# Side-chain replacements in a nanobody against a RelE/ParE family toxin

The target is a type II toxin-antitoxin system RelE/ParE family toxin from Alphaproteobacteria.

Target sequence: MKFVFLPEAVEDIERLHDFLLARSPLAAEKAMLAIDDGIRRLLENPRAGIGMDVRPDYRQLFVRFGKSAYVLRYRIDEESETLVVVRVWHGREDRGA

Starting nanobody, numbered sequentially: QLQLVESGGGLVQPGGSLRLSCEASGFTFSLYRMGWYRQAPGKQRELVAFISPGGEANYADSVKGRFTISRDNAKNTVYLQMNSLRPEDTAIYYCAKKERVLTLTSFYFAYYWGKGTPVTVSS

Here is the predicted structure of the unmutated complex.
């Protein structure tokens, strides 16, 4: 299975990286490693994320980072065997509490 | 063909100000995050500031409130206004272009650097 990021997800990740980089280069690097590990886990088990009621074609994987989490919102394109990452945000951002 | 050319460095007294410029070429400037790093003798290169394509700025804690990053997309130029300069700000200042790198298994950021402009803050 392959994966892709939608443009919005790439921008989400870069914005989060900029915020952390300004505070701690080490924290920024650890955040990228955490997101990368989350993607690898989804490629091995695409249904590891929690299904969404409002968007039943979407799932969310929570990736622990410090006292909080990043949320990877994604969908699975069965025809192309591709995992599509739609959005990424920090757990303090309300994306459907 | 990608080039980042810094200018505006020099010698200044403590409490003084300098404005650094970085003129970019060889890529679509308006699409990329740009920033400033600095490196003092014997130390590792460290982040000073980044600015997004849309103008959102982020600063290292050591410079927040004293330095301002800005960009002019029409001129392909990023600026660093440095106020209230201290001897600890003495370093070579590098312009940086942030790149997105996506492989089959990884997503990470890489940087292209200019040649640097020296800044000395001294009596």
């Amino acid at each position: 299975m392959k994966f892709v990021f939608l443009p919005e997800a790439v921008e989400d990740i870069e914005r989060l990286h900029d915020f952390l980089l300004a505070r701690s280069p080490l924290a920024a690097e650890k955040a990228m490693l955490a997101i990368d590990d989350g993607i690898r886990r989804l490629l091995e088990n695409p249904r590891a994320g929690i299904g969404m009621d409002v968007r039943p074609d979407y799932r969310q994987l929570f990736v622990r980072f410090g006292k909080s989490a990043y949320v990877l919102r994604y969908r699975i394109d069965e025809e192309s065997e591709t995992l599509v990452v739609v959005r990424v945000w920090h757990g303090r951002e309300d994306r459907g509490a | 063909q990608l080039q980042l050319v810094e200018s505006g460095g020099g010698l200044v007294q403590p409490g003084g100000s300098l404005r650094l410029s970085c003129e970019a070429s060889g890529f679509t400037f308006s699409l990329y995050r740009m920033g400033w790093y600095r490196q003092a003798p014997g130390k590792q290169r460290e982040l000073v500031a980044f600015i997004s394509p849309g103008g959102e700025a982020n600063y290292a804690d050591s410079v927040k409130g004293r330095f301002t990053i800005s960009r002019d997309n029409a001129k392909n130029t990023v600026y660093l206004q440095m106020n209230s300069l201290r001897p600890e700000d003495t370093a070579i200042y590098y312009c940086a272009k942030k790149e997105r790198v996506l492989t089959l298994t990884s997503f990470y950021f890489a940087y292209y650097w200019g040649k640097g402009t020296p800044v000395t803050v001294s009596s």

Every structure and outcome here reflects a computed view of the interface, not a laboratory measurement.

## p.Phe109Ile

Predicted binding for p.Phe109Ile is weaker than for the starting design, which serves as the template. In CDR3, Phe109 rests against target Ile13, Glu14, His17 and Met32. The variant cannot be placed reliably, suggesting that a smaller, branched side chain covers this helical surface less well than a flat ring.

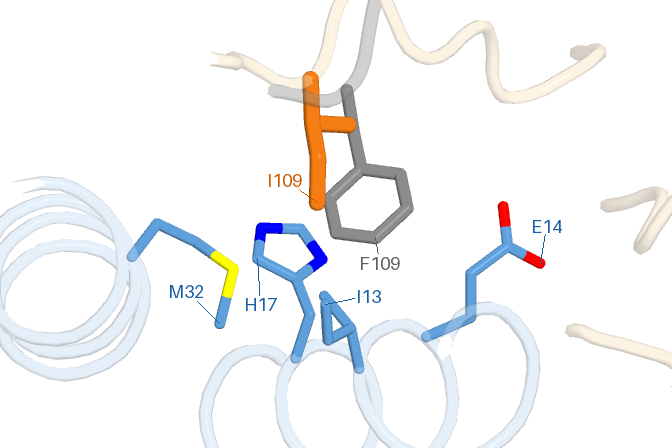
The p.Phe109Ile site, with the old side chain gray, the new one orange, and target Ile13, Glu14, His17 and Met32 blue. Here and below, any dashes link polar atoms that lie close in one sampled model; only those that persist from model to model count as bonds in the text.

## p.Thr105Gln + p.Phe109Trp

Modeled together, p.Thr105Gln + p.Phe109Trp appear to impair binding severely. In the template's CDR3, Thr105 only grazes target Phe3 and Asp36, while Phe109 is well seated. No dependable pose emerges. Tryptophan may be too bulky for the site, though glutamine could share the blame.

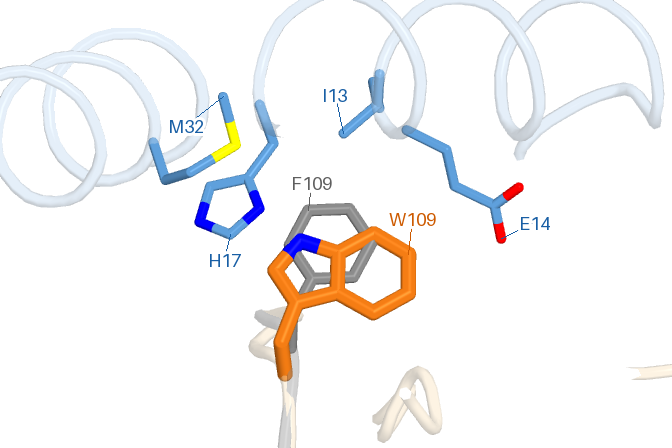
The p.Phe109Trp replacement beside target Ile13, Glu14, His17 and Met32.

## p.Leu104Met + p.Ser106Tyr

The prediction for p.Leu104Met + p.Ser106Tyr is essentially unaltered binding, so the template stays. Both original CDR3 residues brush target Phe3, and Ser106 also skims target Asp36. Methionine now lies against target Lys2, while tyrosine finds no lasting partner, with no net benefit.

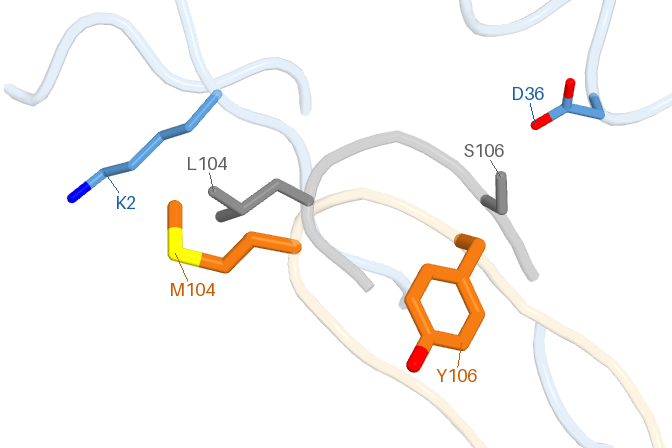
The p.Leu104Met + p.Ser106Tyr pair with target Lys2 and Asp36.

## p.Phe109Tyr + p.Tyr111Trp

With p.Phe109Tyr + p.Tyr111Trp, the nanobody is expected to be a looser partner. These CDR3 replacements add a hydroxyl to the packed ring at 109 and enlarge a residue that lightly touches target His17 and Leu21. Burying the hydroxyl may be costly, but the pose is too uncertain to tell.

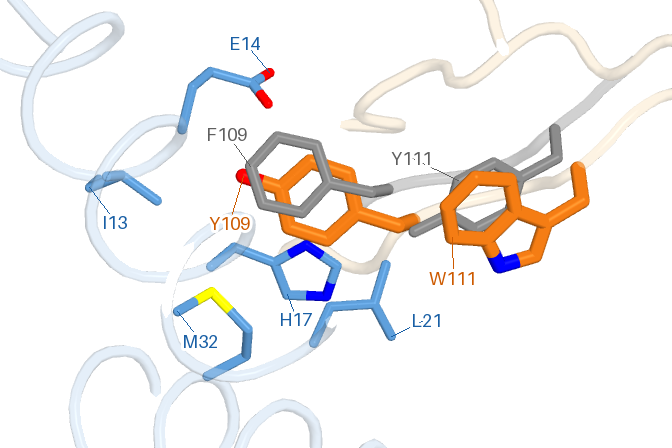
The p.Phe109Tyr + p.Tyr111Trp pair with target Ile13, Glu14, His17, Leu21 and Met32.

## p.Arg33Tyr + p.Ser106Ile

In prediction, p.Arg33Tyr + p.Ser106Ile performs far worse than the template. Arg33 in CDR1 forms salt bridges with target Glu11, Glu14 and Asp18, which neutral tyrosine cannot do. Without a reliable pose, lost charge, ring bulk and the branched isoleucine at 106 all remain possible causes.

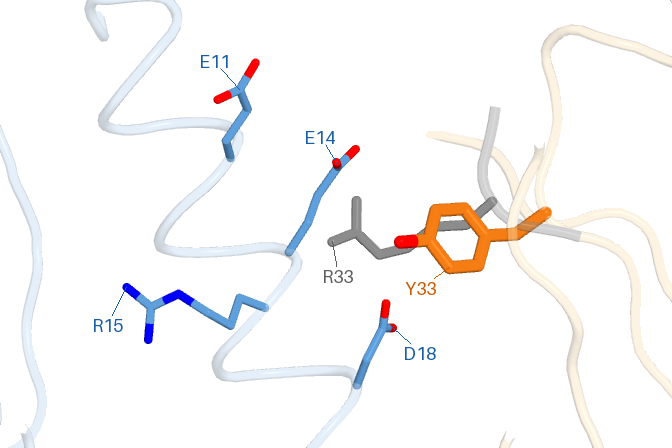
The p.Arg33Tyr replacement near target Glu11, Glu14, Arg15 and Asp18.

## p.Thr105Ala + p.Phe109Tyr

If the binder takes on p.Thr105Ala + p.Phe109Tyr, its predicted engagement is greatly impaired. Alanine trims a peripheral residue, and tyrosine again brings a polar group to the site lined by target Ile13 and Met32. The complex is poorly defined. Suspicion falls on tyrosine, although neither variant carrying it isolates its effect.

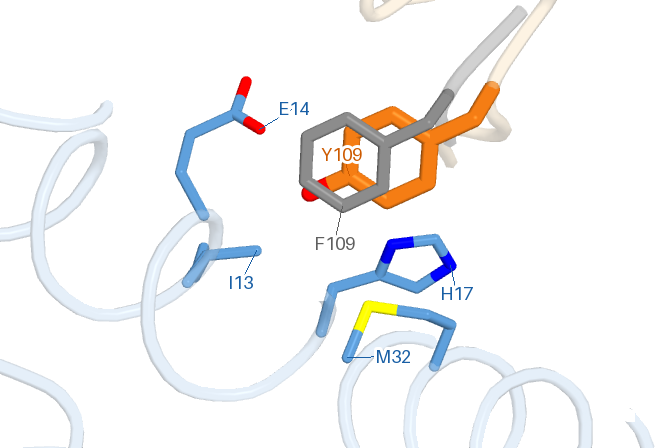
The p.Phe109Tyr replacement beside target Ile13, Glu14, His17 and Met32.

## p.Thr103Ala + p.Tyr108Phe

Computed binding for p.Thr103Ala + p.Tyr108Phe seems weaker than for the template. In CDR3, Thr103 just reaches target Phe3, and Tyr108 target Met32. Each loses a hydroxyl, and the variant has no settled placement. Such faint contacts do not explain the decline.

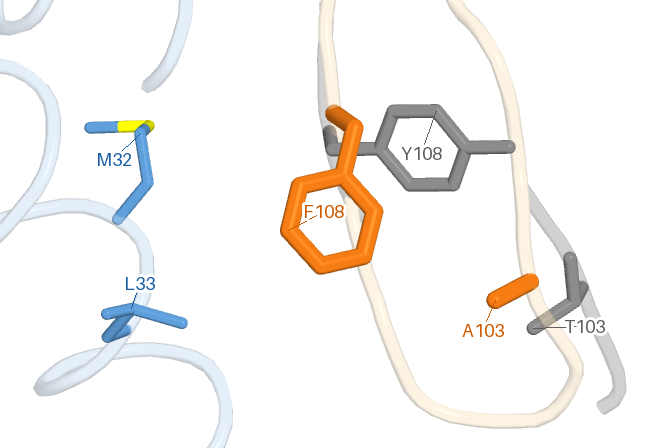
The p.Thr103Ala + p.Tyr108Phe pair with target Met32 and Leu33.

## p.Phe50Trp

Modeled alone, p.Phe50Trp appears to weaken binding sharply. Phe50 in CDR2 makes a hydrophobic contact with target Leu21. Tryptophan is also aromatic but yields no convincing complex, which suggests too little room for its double ring.

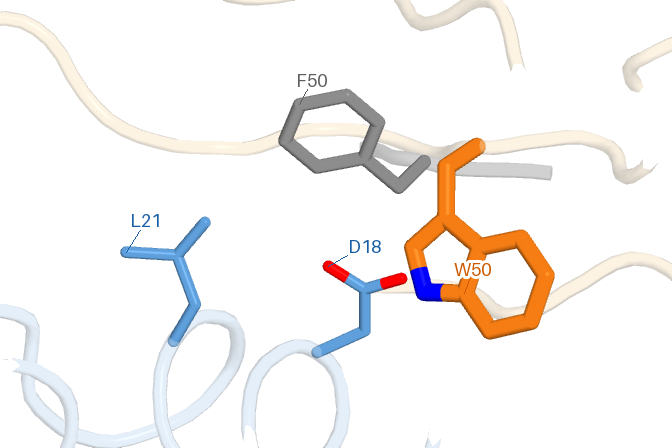
The p.Phe50Trp replacement near target Asp18 and Leu21.

## p.Lys98Gln

The prediction for p.Lys98Gln is impaired binding. Lys98 in CDR3 lies along target Glu14, hydrogen-bonds to target His17 and forms a salt bridge with target Asp18. Glutamine can hydrogen-bond but is shorter and neutral, and the pose becomes uncertain. Charge and reach probably both matter.

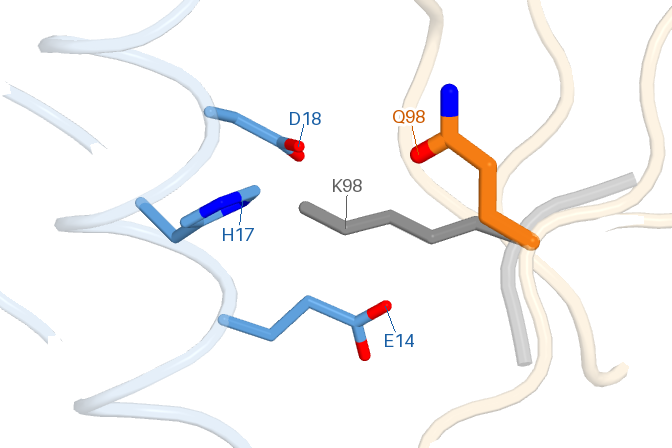
The p.Lys98Gln variant laid onto the template's pose, with target Glu14, His17 and Asp18.

## p.Arg33His + p.Phe107Asp

With p.Arg33His + p.Phe107Asp, the target is expected to find the nanobody a much looser partner. Histidine is unlikely to keep arginine's salt bridges, and aspartate puts a charge where CDR3's Phe107 meets target Phe5, Val10, Ile13 and Met32. That hydrophobic patch should suit an acid poorly, but the variant lacks a trustworthy pose and the effects cannot be separated.

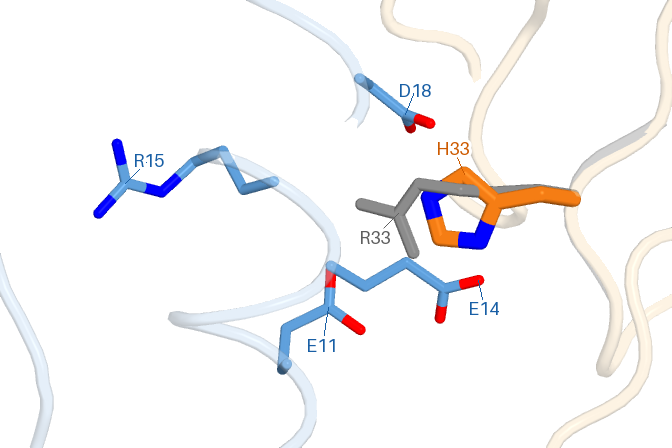
The p.Arg33His replacement laid onto the template's pose, with target Glu11, Glu14, Arg15 and Asp18.

## p.Tyr59Leu + p.Leu102Met

In prediction, p.Tyr59Leu + p.Leu102Met performs on par with the template and is not kept. CDR2 position 59 grazes target Ala22 with either side chain. In CDR3, Leu102 contacts target Phe3 and Phe5, whereas methionine holds only Phe5, apparently an adequate nonpolar substitute.

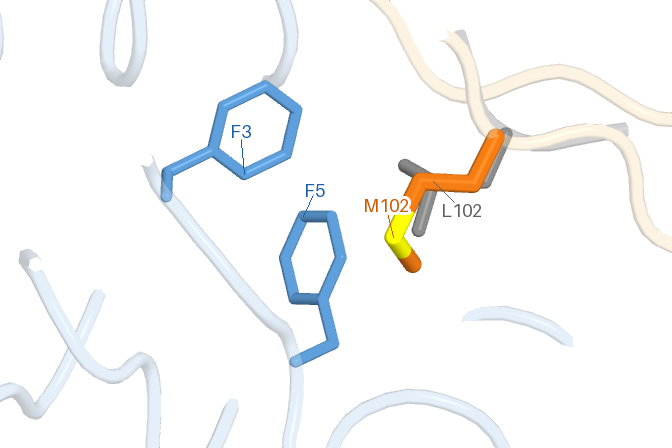
The p.Leu102Met replacement beside target Phe3 and Phe5.

## p.Leu102Ile

If the binder takes on p.Leu102Ile, its predicted engagement is enhanced, and this variant becomes the template. Isoleucine keeps the contact with target Phe5 and gives up target Phe3, just as methionine does, so contacts do not explain the gain. Its beta branching may favor an extended backbone beside the target's strand.

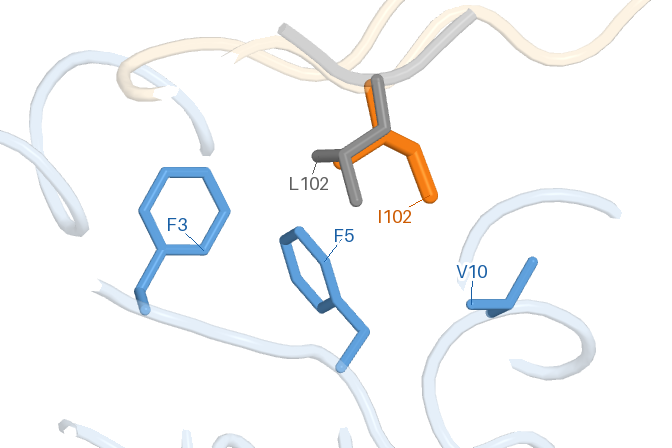
The p.Leu102Ile replacement with target Phe3, Phe5 and Val10.

## p.Arg33Thr + p.Phe107Ile

Predicted binding for p.Arg33Thr + p.Phe107Ile is stronger than for the template, and both replacements are carried forward. Thr33 gives up the salt bridges and only skims target Glu14 and Asp18. Ile107 retains target Phe5, Val10 and Ile13 but loses Met32 and a backbone hydrogen bond to target Asp36.

Elsewhere, binder Phe50 gains target Asp18 and Ala22, binder Leu47 leaves that alanine, and binder Arg100 loses its salt bridge to target Glu11 and its packing against Glu14. The interface may be settling differently, but the contacts give no clear reason for the improvement. Arg33 is evidently dispensable here.

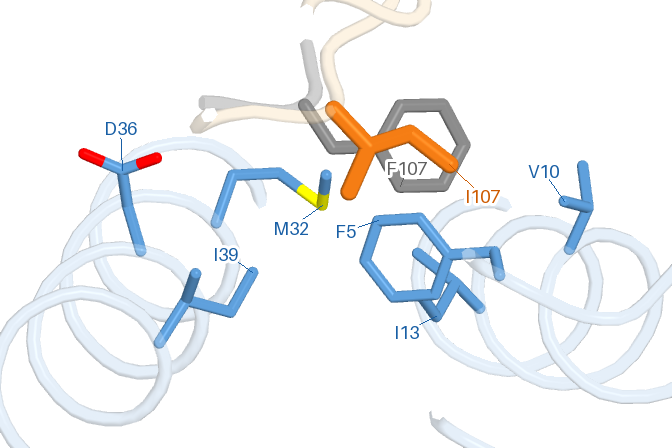
The p.Phe107Ile replacement with target Phe5, Val10, Ile13, Met32, Asp36 and Ile39.

## p.Lys98Leu + p.Thr105Ser

Modeled together, p.Lys98Leu + p.Thr105Ser appear to impair binding heavily. In this template, Lys98 pairs with target Glu14 and Asp18 and hydrogen-bonds to target His17, while Thr105 leans on target Leu43. Leucine cannot make those polar bonds, and serine lacks threonine's methyl group. Either loss could account for the unresolved pose.

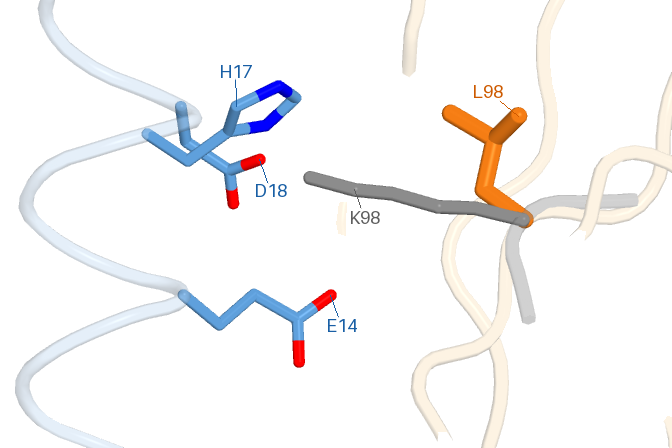
The p.Lys98Leu replacement laid onto the template's pose, with target Glu14, His17 and Asp18.

## p.Lys98Tyr + p.Ile102Asn

The prediction for p.Lys98Tyr + p.Ile102Asn is much poorer binding. Tyrosine removes the charge facing target Glu14 and Asp18, and asparagine puts an amide where Ile102 meets target Phe5 and Val10. No reliable complex results, and both chemical mismatches plausibly contribute.

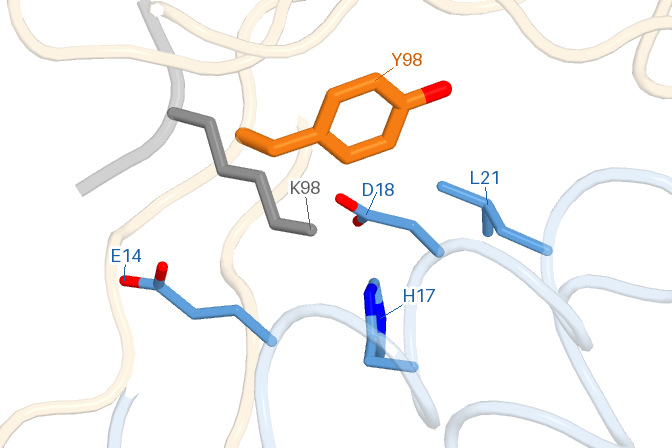
The p.Lys98Tyr replacement near target Glu14, His17, Asp18 and Leu21.

## p.Arg100Leu + p.Ile107Phe

With p.Arg100Leu + p.Ile107Phe, the nanobody is expected to be a far tighter partner, and it becomes the template. In CDR3, Arg100 touches target Val10 and forms a salt bridge with Glu14, whereas leucine nestles against target Ile13 and Glu14. The restored Phe107 keeps target Phe5 and Ile13, drops Val10, adds Met32, Ile35, Asp36 and Ile39, and regains the backbone hydrogen bond to Asp36.

Binder Ile102 now reaches target Phe3, and binder Leu104 contacts target Lys2 and forms a backbone-to-backbone hydrogen bond with Phe3. Leu100 may let the loop seat its ring more deeply, but neither replacement is tested alone.

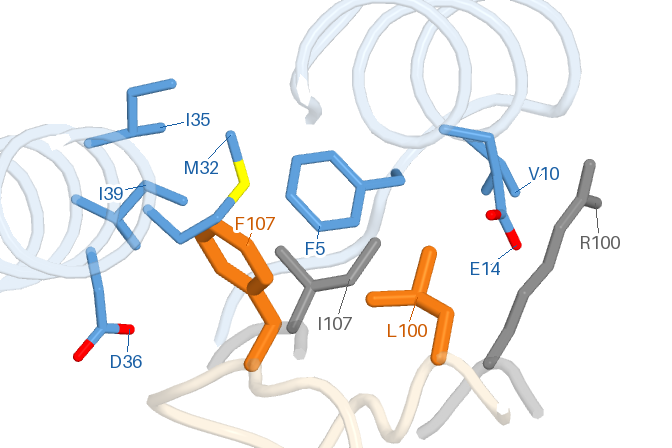
The p.Arg100Leu + p.Ile107Phe pair with target Phe5, Val10, Glu14, Met32, Ile35, Asp36 and Ile39.

## p.Pro53Gly + p.Leu104Ser

In prediction, p.Pro53Gly + p.Leu104Ser performs about level with the template, which is retained. CDR2 position 53 has no persistent target contact either way. Ser104 loses the packing against target Lys2 but keeps the backbone bond to target Phe3, suggesting that the main chain matters more here.

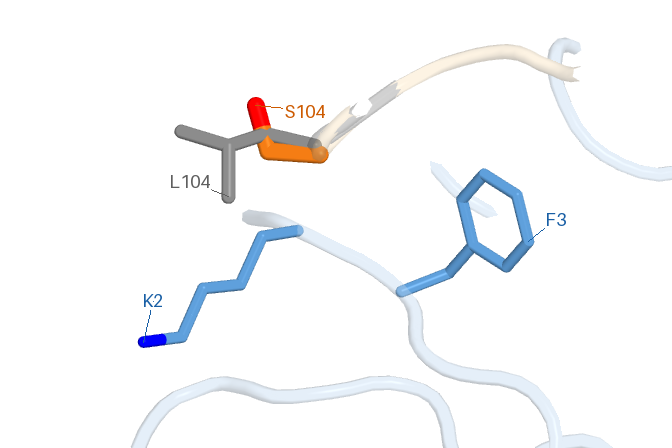
The p.Leu104Ser replacement beside target Lys2 and Phe3.

## p.Arg33Thr + p.Arg100Leu + p.Leu102Ile

The best design overall carries these three replacements and is predicted to bind far better than the start, with a confidently modeled interface.

Final sequence: QLQLVESGGGLVQPGGSLRLSCEASGFTFSLYTMGWYRQAPGKQRELVAFISPGGEANYADSVKGRFTISRDNAKNTVYLQMNSLRPEDTAIYYCAKKELVITLTSFYFAYYWGKGTPVTVSS

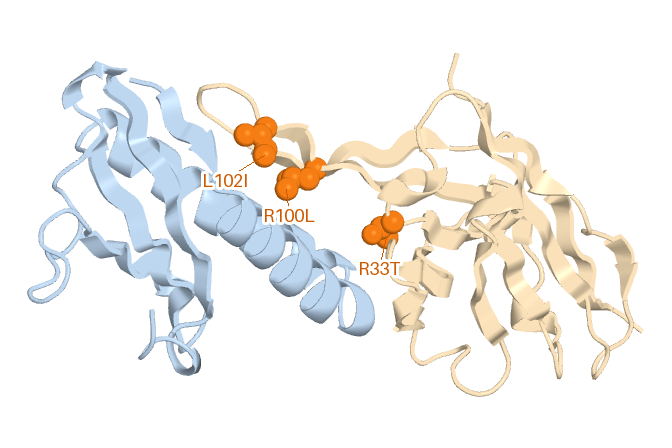
The final complex, with the target pale blue, the binder pale orange and the side chains that differ from the start as orange spheres.

## What the predictions favor

The predictions favor a largely hydrophobic CDR3 spanning the target's helices and N-terminal strand. Binder Phe107 lies among target Phe5, Ile13, Met32, Ile35 and Ile39, while binder Phe109 and Leu100 cover target Ile13 and Glu14. Isoleucine is preferred at 102, beside target Phe3 and Phe5, and the backbone at 104 pairs with that strand. Binder Lys98 supplies a positive charge for target Glu14 and Asp18, and Phe50 and framework Leu47 cover target Leu21.

Binder positions 53, 59 and 104 look tolerant, and a small threonine can serve at 33. The clearest things to avoid are tryptophan at 50, a neutral residue at 98 and departures from phenylalanine at 109. Paired replacements also argue, less firmly, against polar or charged side chains at 102 and 107 and aromatic rings at 33.